Mutating a nanobody against an integration host factor-like protein

The target is a bacterial integration host factor-like helix-two turn-helix domain-containing protein.

Target sequence: MPNDQLRYSKQISDQGRERSVEVRRERAALKERLKAGEIAPVDVLNDESRAAAKIRMFAFLKNCPGVGAVGARTLLRALGLSETKTIRSLGPVQKARILTALEMIAGGVRVDRVAEIIMSER

Starting nanobody binder, numbered sequentially: QVQLVESGGGLVQAGGSLRLSCAASGFTSSIYVLAWFRRAPGKEREFVAAIILIEGLTFYTDSVKGRFTISRDHAKNTVSLQMNSLRPEDTAVYYCATFDLRLRRAYWGQGTRVTVSA

Modelled complex:
């Protein structure tokens, strides 16, 4: 390969590595803002950025206000979602069910009760 | 702006029926669910029923399942709660509510009183 081609290939690889580090930092920042209440769960679920899309469901839910790690596992079981499923892989019905659960929690319903309601569909 | 107005409350004998209505306006794309909550005297507010506005999927607390039906009328932009086989323990002020998770704001109607006599 020409020397210019080799140098260009190395530059492309370095830029890819730097972008990957940036995406991981952005994902961590989104999770921190979510936990702090600085960004709404609905905005994270609908965020089309690579950082938001790669957030796993357990990490997302446990950082939502009022949920926590135990609550996140309880909700995932009720929703029929794996802990490692990413936001990118969610369909519209799954997003709607997640948002419904979070709205009940925001309305003061305890997480274990929300999980029972979701599983107990008519 | 989101506005919710309840109607249809009243006094009814046990075993009777009532239909509550919630007139809703000002919904945005960030509002997915309309719910009914109730508060009995001296008790905390509790969830009764909810409907996902786009897909019509419904949820009920166990004590009302099979007796209450939540439904939506798109043409009139209303959500109704049909309450059948009423019991004295259903006595409460019933509130229509929604939650805008983007604004972190709950919207509540004024409430409508339901009294079920033995």
């Amino acid at each position: 390969m020409p020397n210019d081609q080799l140098r260009y290939s190395k530059q492309i690889s370095d830029q890819g590595r730097e972008r990957s580090v940036e995406v991981r930092r952005e994902r961590a920042a989104l999770k921190e803002r979510l936990k702090a209440g600085e960004i709404a769960p609905v905005d994270v679920l609908n965020d089309e950025s690579r950082a938001a899309a790669k957030i796993r469901m357990f990490a997302f839910l446990k950082n939502c206000p009022g949920v926590g790690a135990v609550g996140a596992r309880t909700l995932l079981r009720a929703l029929g979602l794996s802990e490692t499923k990413t936001i990118r892989s969610l369909g519209p019905v799954q997003k709607a069910r997640i948002l419904t659960a979070l709205e009940m929690i925001a309305g003061g319903v305890r997480v274990d009760r929300v999980a029972e309601i979701i599983m107990s569909e008519r | 702006q989101v506005q919710l107005v309840e109607s249809g409350g009243g006094l009814v004998q046990a075993g009777g029926s009532l239909r509550l209505s919630c007139a809703a306006s000002g919904f945005t794309s960030s509002i997915y669910v309309l719910a009914w909550f109730r508060r009995a005297p001296g008790k905390e507010r509790e969830f009764v029923a909810a409907i996902i506005l786009i897909e019509g999927l419904t949820f009920y607390t166990d004590s009302v399942k099979g007796r209450f039906t939540i439904s939506r009328d798109h043409a009139k932009n209303t959500v109704s709660l049909q309450m059948n086989s009423l019991r004295p323990e259903d006595t409460a002020v019933y509130y229509c509510a929604t939650f805008d998770l983007r604004l972190r704001r709950a919207y509540w109607g004024q409430g409508t009183r339901v009294t079920v006599s033995a």

All structures and binding outcomes here are computer predictions rather than measurements.

1. Problem: Binder Ile31, in CDR1, has no steady contact with the target. What is I31S likely to do to binding? Solution: Likely enhance it, and the mutation is kept. Ser31 only grazes target Glu103, while binder Tyr60 gains a backbone hydrogen bond to target Ser120 and packing rearranges elsewhere. A small polar residue may let the loop settle more comfortably.

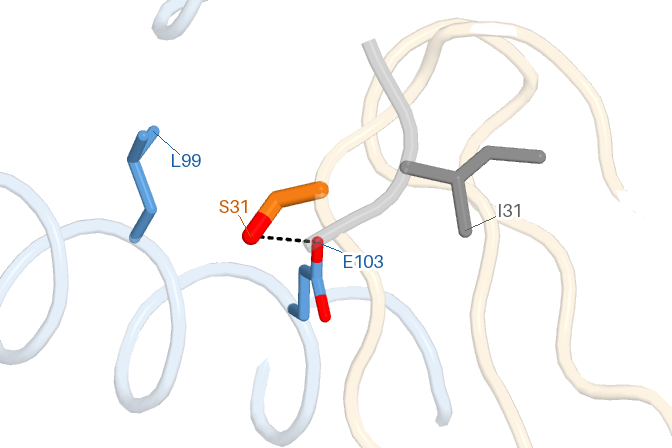
I31S, with the old side chain gray, the new one orange, and target Leu99 and Glu103 blue. Dashes in these pictures mark polar contacts in a single prediction; some don't hold up in repeat predictions, and the text doesn't count them.

2. Problem: Val33 in CDR1 rests on target Thr100, and Leu101 in CDR3 on target Pro41, Val42, Leu102 and Glu103. If the best design so far acquires V33I+L101H, which way does binding move? Solution: Sharply downward, most likely. No reliable pose emerges. Polar histidine may suit that largely hydrophobic patch poorly, though either mutation could be responsible.

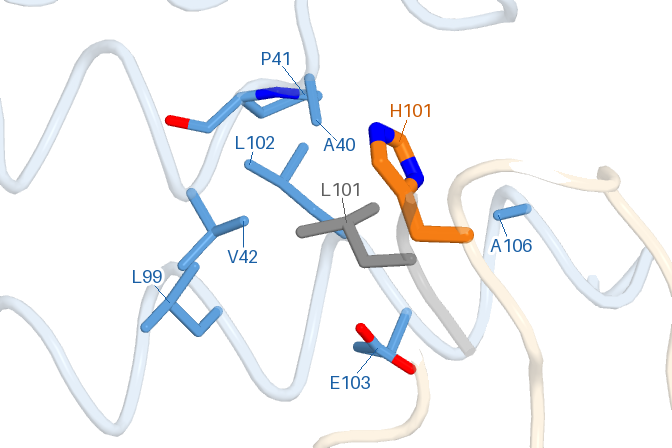
L101H among target Pro41, Val42, Leu102 and Glu103.

3. Problem: Binder Ser31 grazes target Glu103, while Phe99 in CDR3 lies against target Glu103, Met104 and Gly107. How does S31N+F99R affect recognition? Solution: Predicted recognition suffers. Without a trustworthy pose, crowding at position 31 and the cost of burying arginine's charge are only guesses.

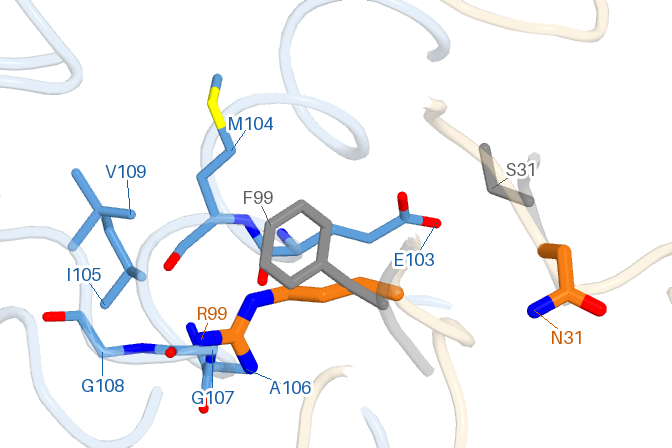
S31N+F99R laid onto the earlier pose, near target Glu103, Met104 and Gly107.

4. Problem: Binder Leu101 covers the patch around target Val42 and Leu102, and its CDR3 neighbor Arg104 meets target Pro65 and Ala106. Is L101V+R104F beneficial, detrimental or neutral? Solution: Detrimental, by prediction. The binder's placement becomes uncertain. Valine's shorter reach or the loss of a flexible, charged arginine could contribute.

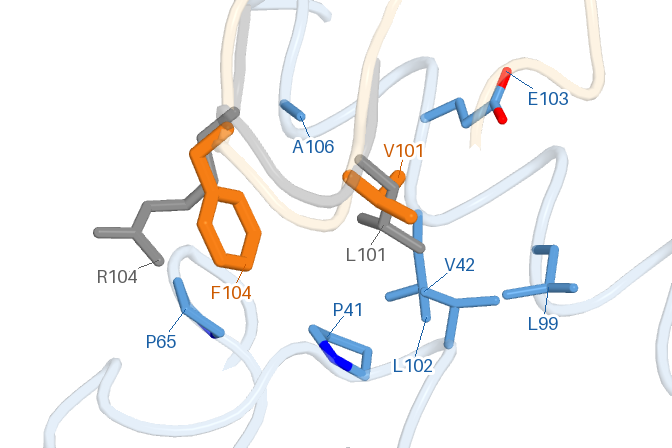
L101V+R104F with target Val42, Pro65, Leu102 and Ala106.

5. Problem: Binder Ser31 just brushes target Glu103. How should S31L rank against the best design so far? Solution: Far below it in predicted binding, with no dependable pose. Since serine beats both isoleucine and leucine, this position probably disfavors hydrophobic bulk.

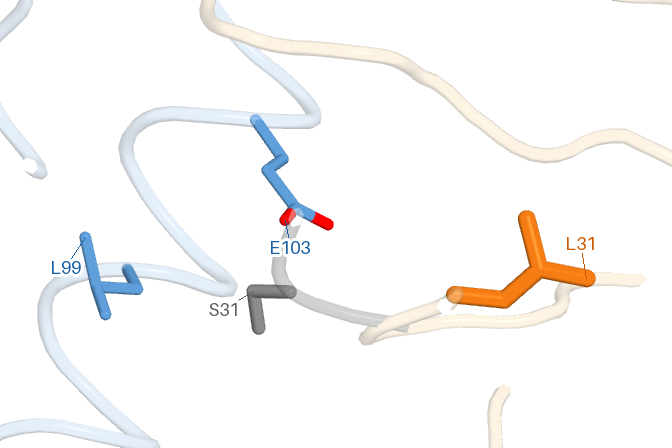
S31L laid onto the earlier pose, beside target Leu99 and Glu103.

6. Problem: Ser29 in CDR1 has no lasting target contact, and Ile52 in CDR2 sits on target Ala96 and Thr100. What is S29F+I52H likely to do to binding? Solution: Likely enhance it greatly, and both mutations carry forward. Binder Phe29 still lacks a steady partner, and His52 keeps only target Ala96. Binder Glu55, Leu57 and Phe59 gain contacts with target Pro92, Val93 and Thr100, respectively. CDR2 may sit better along this helix, but neither mutation can be credited alone.

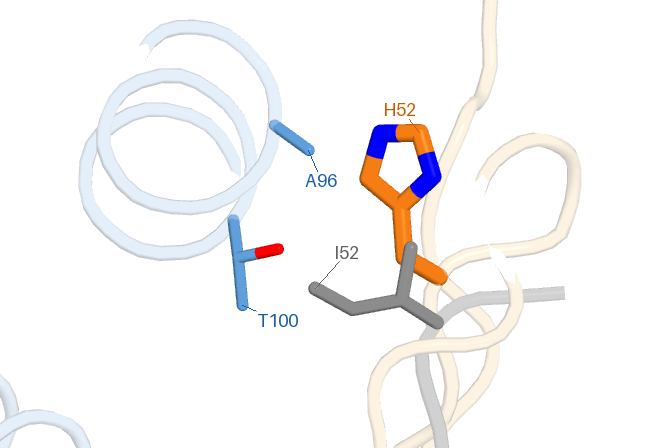
I52H beside target Ala96 and Thr100.

7. Problem: Glu55 in CDR2 touches target Pro92 and Ala96. With E55Y, which direction would binding move? Solution: Probably nowhere, and the mutation is not kept. The ring adds target Val93, but binder Tyr32 stops packing against target Glu103, perhaps offsetting the gain.

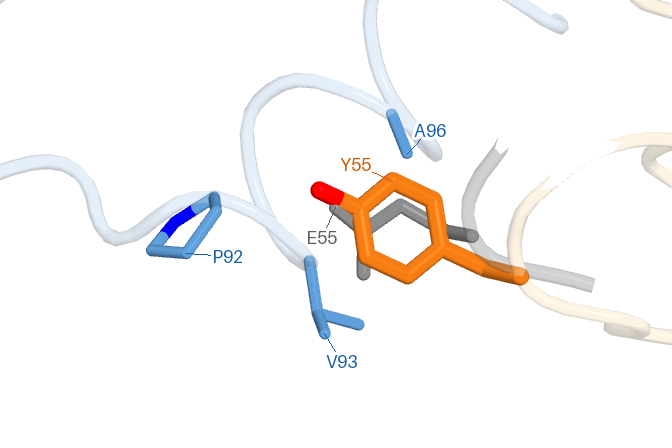
E55Y against target Pro92, Val93 and Ala96.

8. Problem: Ser30 in CDR1 skims target Glu103, and Phe59 in CDR2 contacts target Thr100, Ile117, Ile118 and Glu121. Arg102 in CDR3 touches target Ala40 and forms a salt bridge with Asp43. What does S30N+F59Y+R102I mean for recognition? Solution: Predicted recognition looks essentially the same, so the variant is set aside. The new residues keep those contacts except the salt bridge, suggesting that it is dispensable or compensated for here.

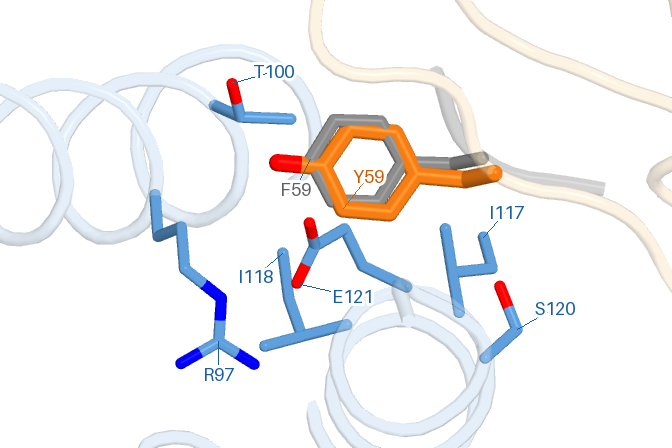
F59Y among target Thr100, Ile117, Ile118 and Glu121.

9. Problem: Binder Glu55 rests on target Pro92 and Ala96. Binder Arg104 lies against target Pro65 and Ala106, hydrogen bonding to the proline's backbone. Which label fits E55K+R104G: beneficial, detrimental or neutral? Solution: Strongly detrimental, as modelled. The binder adopts a different pose, with Lys55 bonding to the backbone of target Ser120 and Glu121, and Gly104 faintly touching target Ala96, Leu99 and Thr100. Reversing a charge while removing a side chain may undermine the earlier arrangement.

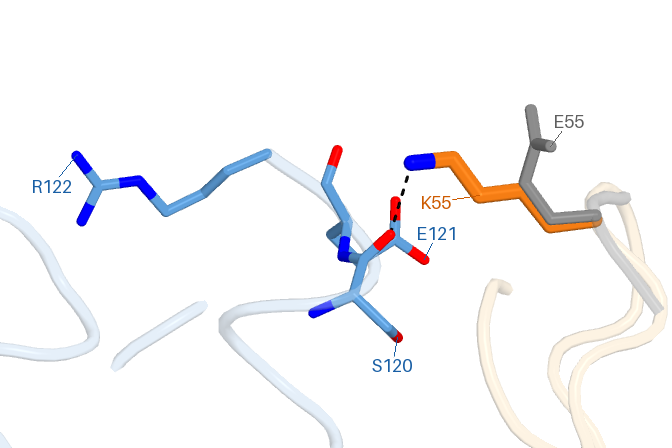
E55K near target Ser120, Glu121 and Arg122, with the old binder laid onto the new pose.

10. Problem: Tyr32 in CDR1 contacts target Val42 and Glu103, with a backbone hydrogen bond to the latter. Binder Arg102 engages target Ala40 and Asp43, and binder Arg104 target Pro65 and Ala106. Where does Y32V+R102N+R104S rank? Solution: Below the best design so far in expected binding. Val32 retains the backbone bond, but Asn102 and Ser104 hardly reach the target. The shorter side chains probably surrender too much contact.

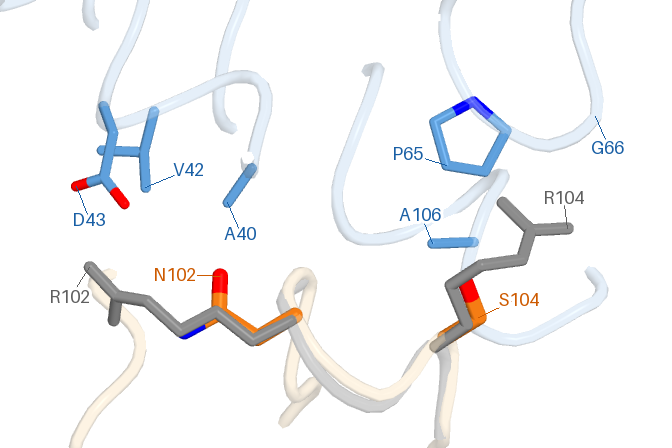
R102N+R104S near target Ala40, Asp43, Pro65 and Ala106.

11. Problem: Binder Tyr32 leans on target Val42 and Glu103, and Ala106 in CDR3 meets target Gly107. What is Y32L+A106L likely to do to binding? Solution: Likely diminish it. The pose shifts, the backbone bond from position 32 disappears, and both leucines make only glancing contacts. Branched leucine may be a poor substitute for a flat ring, a small methyl group, or both.

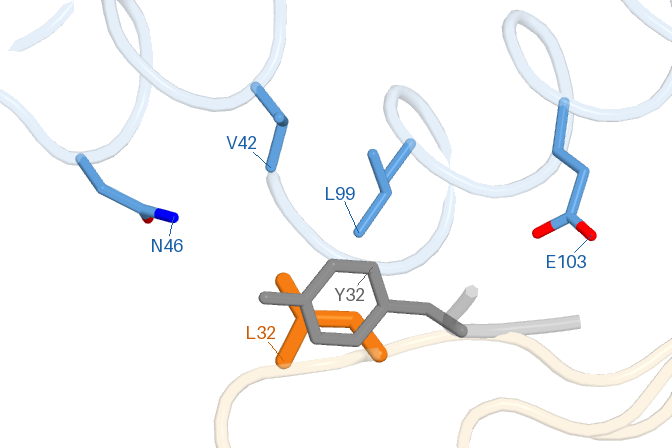
Y32L near target Val42, Leu99 and Glu103.

12. Problem: Binder Phe99 covers target Glu103, Met104 and Gly107. If the best design so far acquires F99N, where does binding go? Solution: It probably stays flat, and phenylalanine is retained. Asn99 makes backbone-mediated hydrogen bonds with target Glu103 and touches target Ala106. These may compensate for the lost ring and for bonds lost elsewhere.

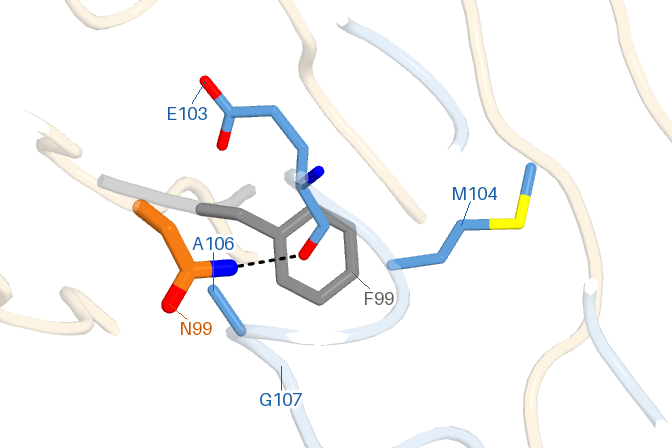
F99N with target Glu103, Met104, Ala106 and Gly107.

13. Problem: Binder Val33 contacts target Thr100 and Glu103, binder Leu101 target Val42, Leu102 and Glu103, and binder Arg104 target Pro65 and Ala106. How does V33Y+L101V+R104F affect recognition? Solution: Predicted recognition suffers badly. Tyr33 keeps the same partners, but Val101 loses target Leu102. Phe104 gains target Ile105 while giving up the hydrogen bond to Pro65. These losses may matter, though they hardly explain so large a drop.

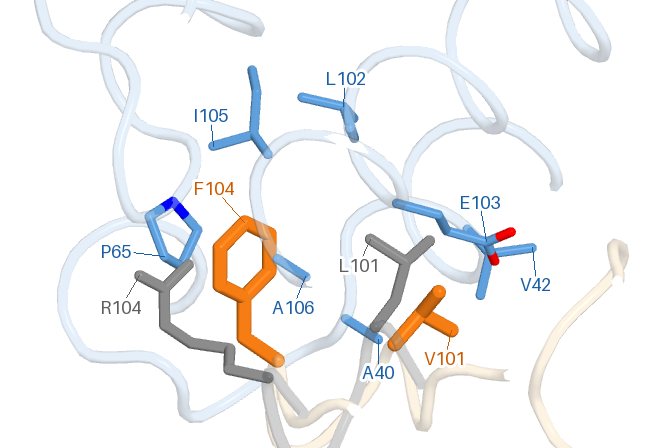
L101V+R104F with target Val42, Pro65, Leu102 and Ile105.

14. Problem: Binder Ala106 touches target Gly107. Is A106S beneficial, detrimental or neutral? Solution: Neutral, by prediction, and it is not adopted. Ser106 has no steady partner, suggesting that alanine's small contact contributes little.

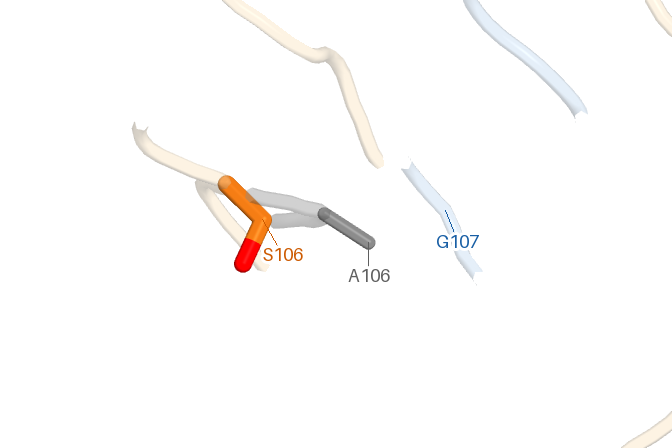
A106S near target Gly107.

15. Problem: Binder Ser30 grazes target Glu103, binder Glu55 rests on target Pro92 and Ala96, and Arg105 in CDR3 brushes target Ala106 and Gly107. How should S30G+E55F+R105K rank against the best design so far? Solution: Above it in predicted binding, so all three are kept. Gly30 still grazes its partner, Phe55 adds target Val93, and Lys105 has no stable contact. Binder Lys65 gains a salt bridge to target Glu121. Hydrophobic packing may help, but tyrosine at 55 reaches the same patch without benefit, so the cause remains open.

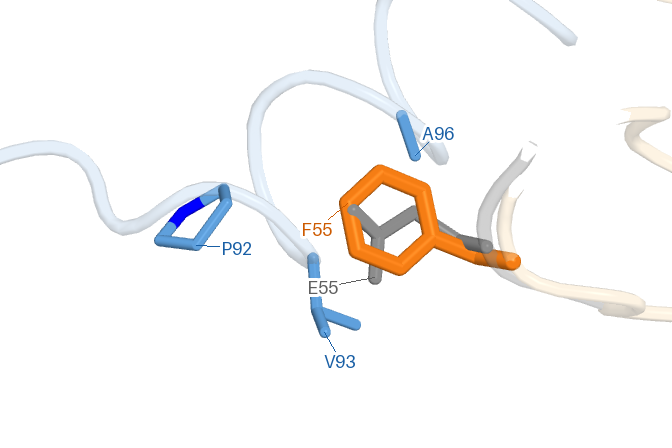
E55F against target Pro92, Val93 and Ala96.

16. Problem: Binder Tyr32 touches target Val42 and bonds through its backbone to Glu103. Binder Arg102 lies along target Ala40 and Val42 and pairs with Asp43. What does Y32R+R102N do to recognition? Solution: Modelled recognition suffers severely. Arg32 only skims target Glu103, and Asn102 target Ala40. Losing packing, a hydrogen bond and a salt bridge together probably loosens this side of the interface.

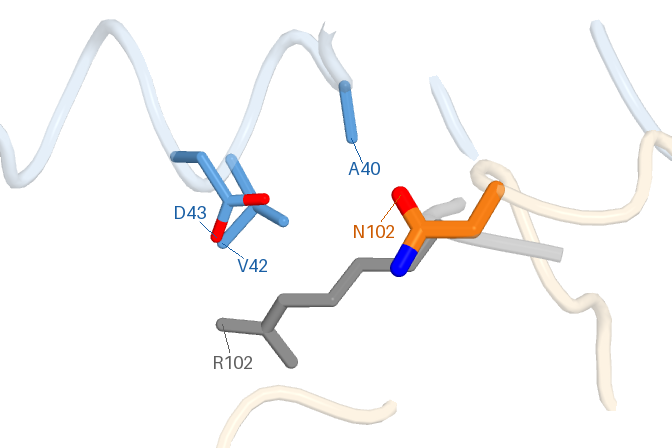
R102N near target Ala40, Val42 and Asp43.

17. Problem: Thr58 in CDR2 lightly touches target Glu121, and binder Arg104 now only brushes target Ala36, Gly37 and Pro65. Is T58N+R104N beneficial, detrimental or neutral? Solution: Detrimental, as computed. Asn58 grazes target Glu121 and Asn104 target Ala106. Binder Lys65 loses its salt bridge, so the harm may be indirect.

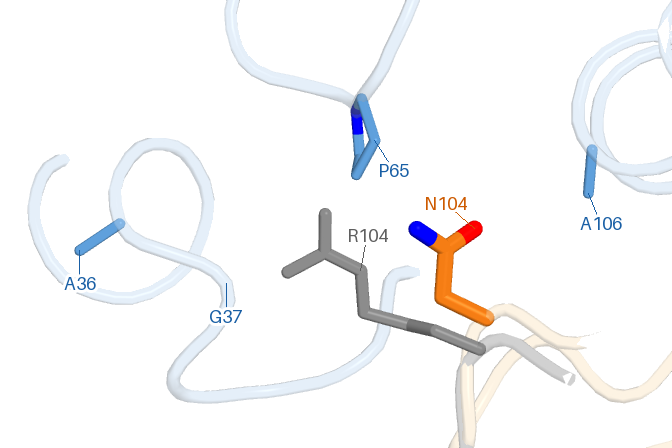
R104N with target Ala36, Gly37, Pro65 and Ala106.

The best design overall is variant 15, which carries S29F+S30G+I31S+I52H+E55F+R105K. It is predicted to bind far better than the starting nanobody, with a confidently modelled interface.

Final sequence: QVQLVESGGGLVQAGGSLRLSCAASGFTFGSYVLAWFRRAPGKEREFVAAIHLIFGLTFYTDSVKGRFTISRDHAKNTVSLQMNSLRPEDTAVYYCATFDLRLRKAYWGQGTRVTVSA

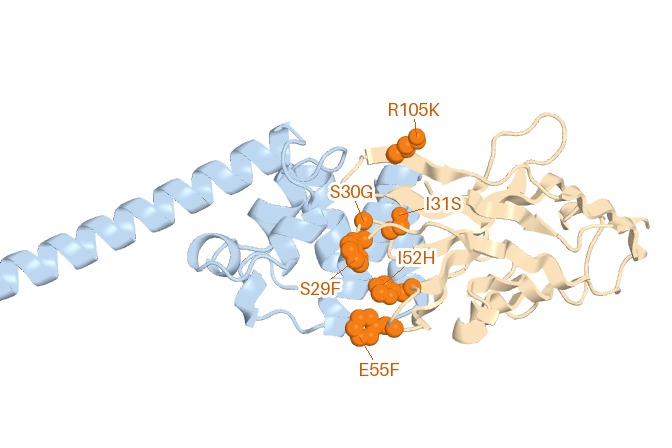
The final complex, with the target pale blue, the binder pale orange and the mutated side chains as orange spheres.

The predictions favor hydrophobic packing along the target helix from Pro92 to Gly107, supplied by binder Phe55, Val33, Leu101 and Phe99, with His52 against target Ala96. Hydrogen-bonding asparagine also serves at 99. Binder Phe47 and Phe59 cover target Met104 and Ile117, with tyrosine apparently tolerated at 59, and binder Phe37 meets target Val109.

Polar contacts surround this packing. Binder Tyr32 and Val33 make backbone hydrogen bonds to target Glu103, and binder Thr61 bonds to target Arg113. Positively charged binder Lys65 and Arg102 pair with target Glu121 and Asp43, although the latter bridge seems replaceable.

On the binder, the predictions favor small serine at 31 and argue against hydrophobic bulk there. They also favor keeping Tyr32, Val33, Leu101 and Arg104: every variant replacing one of them ranks lower, though each carries other mutations that may share the blame.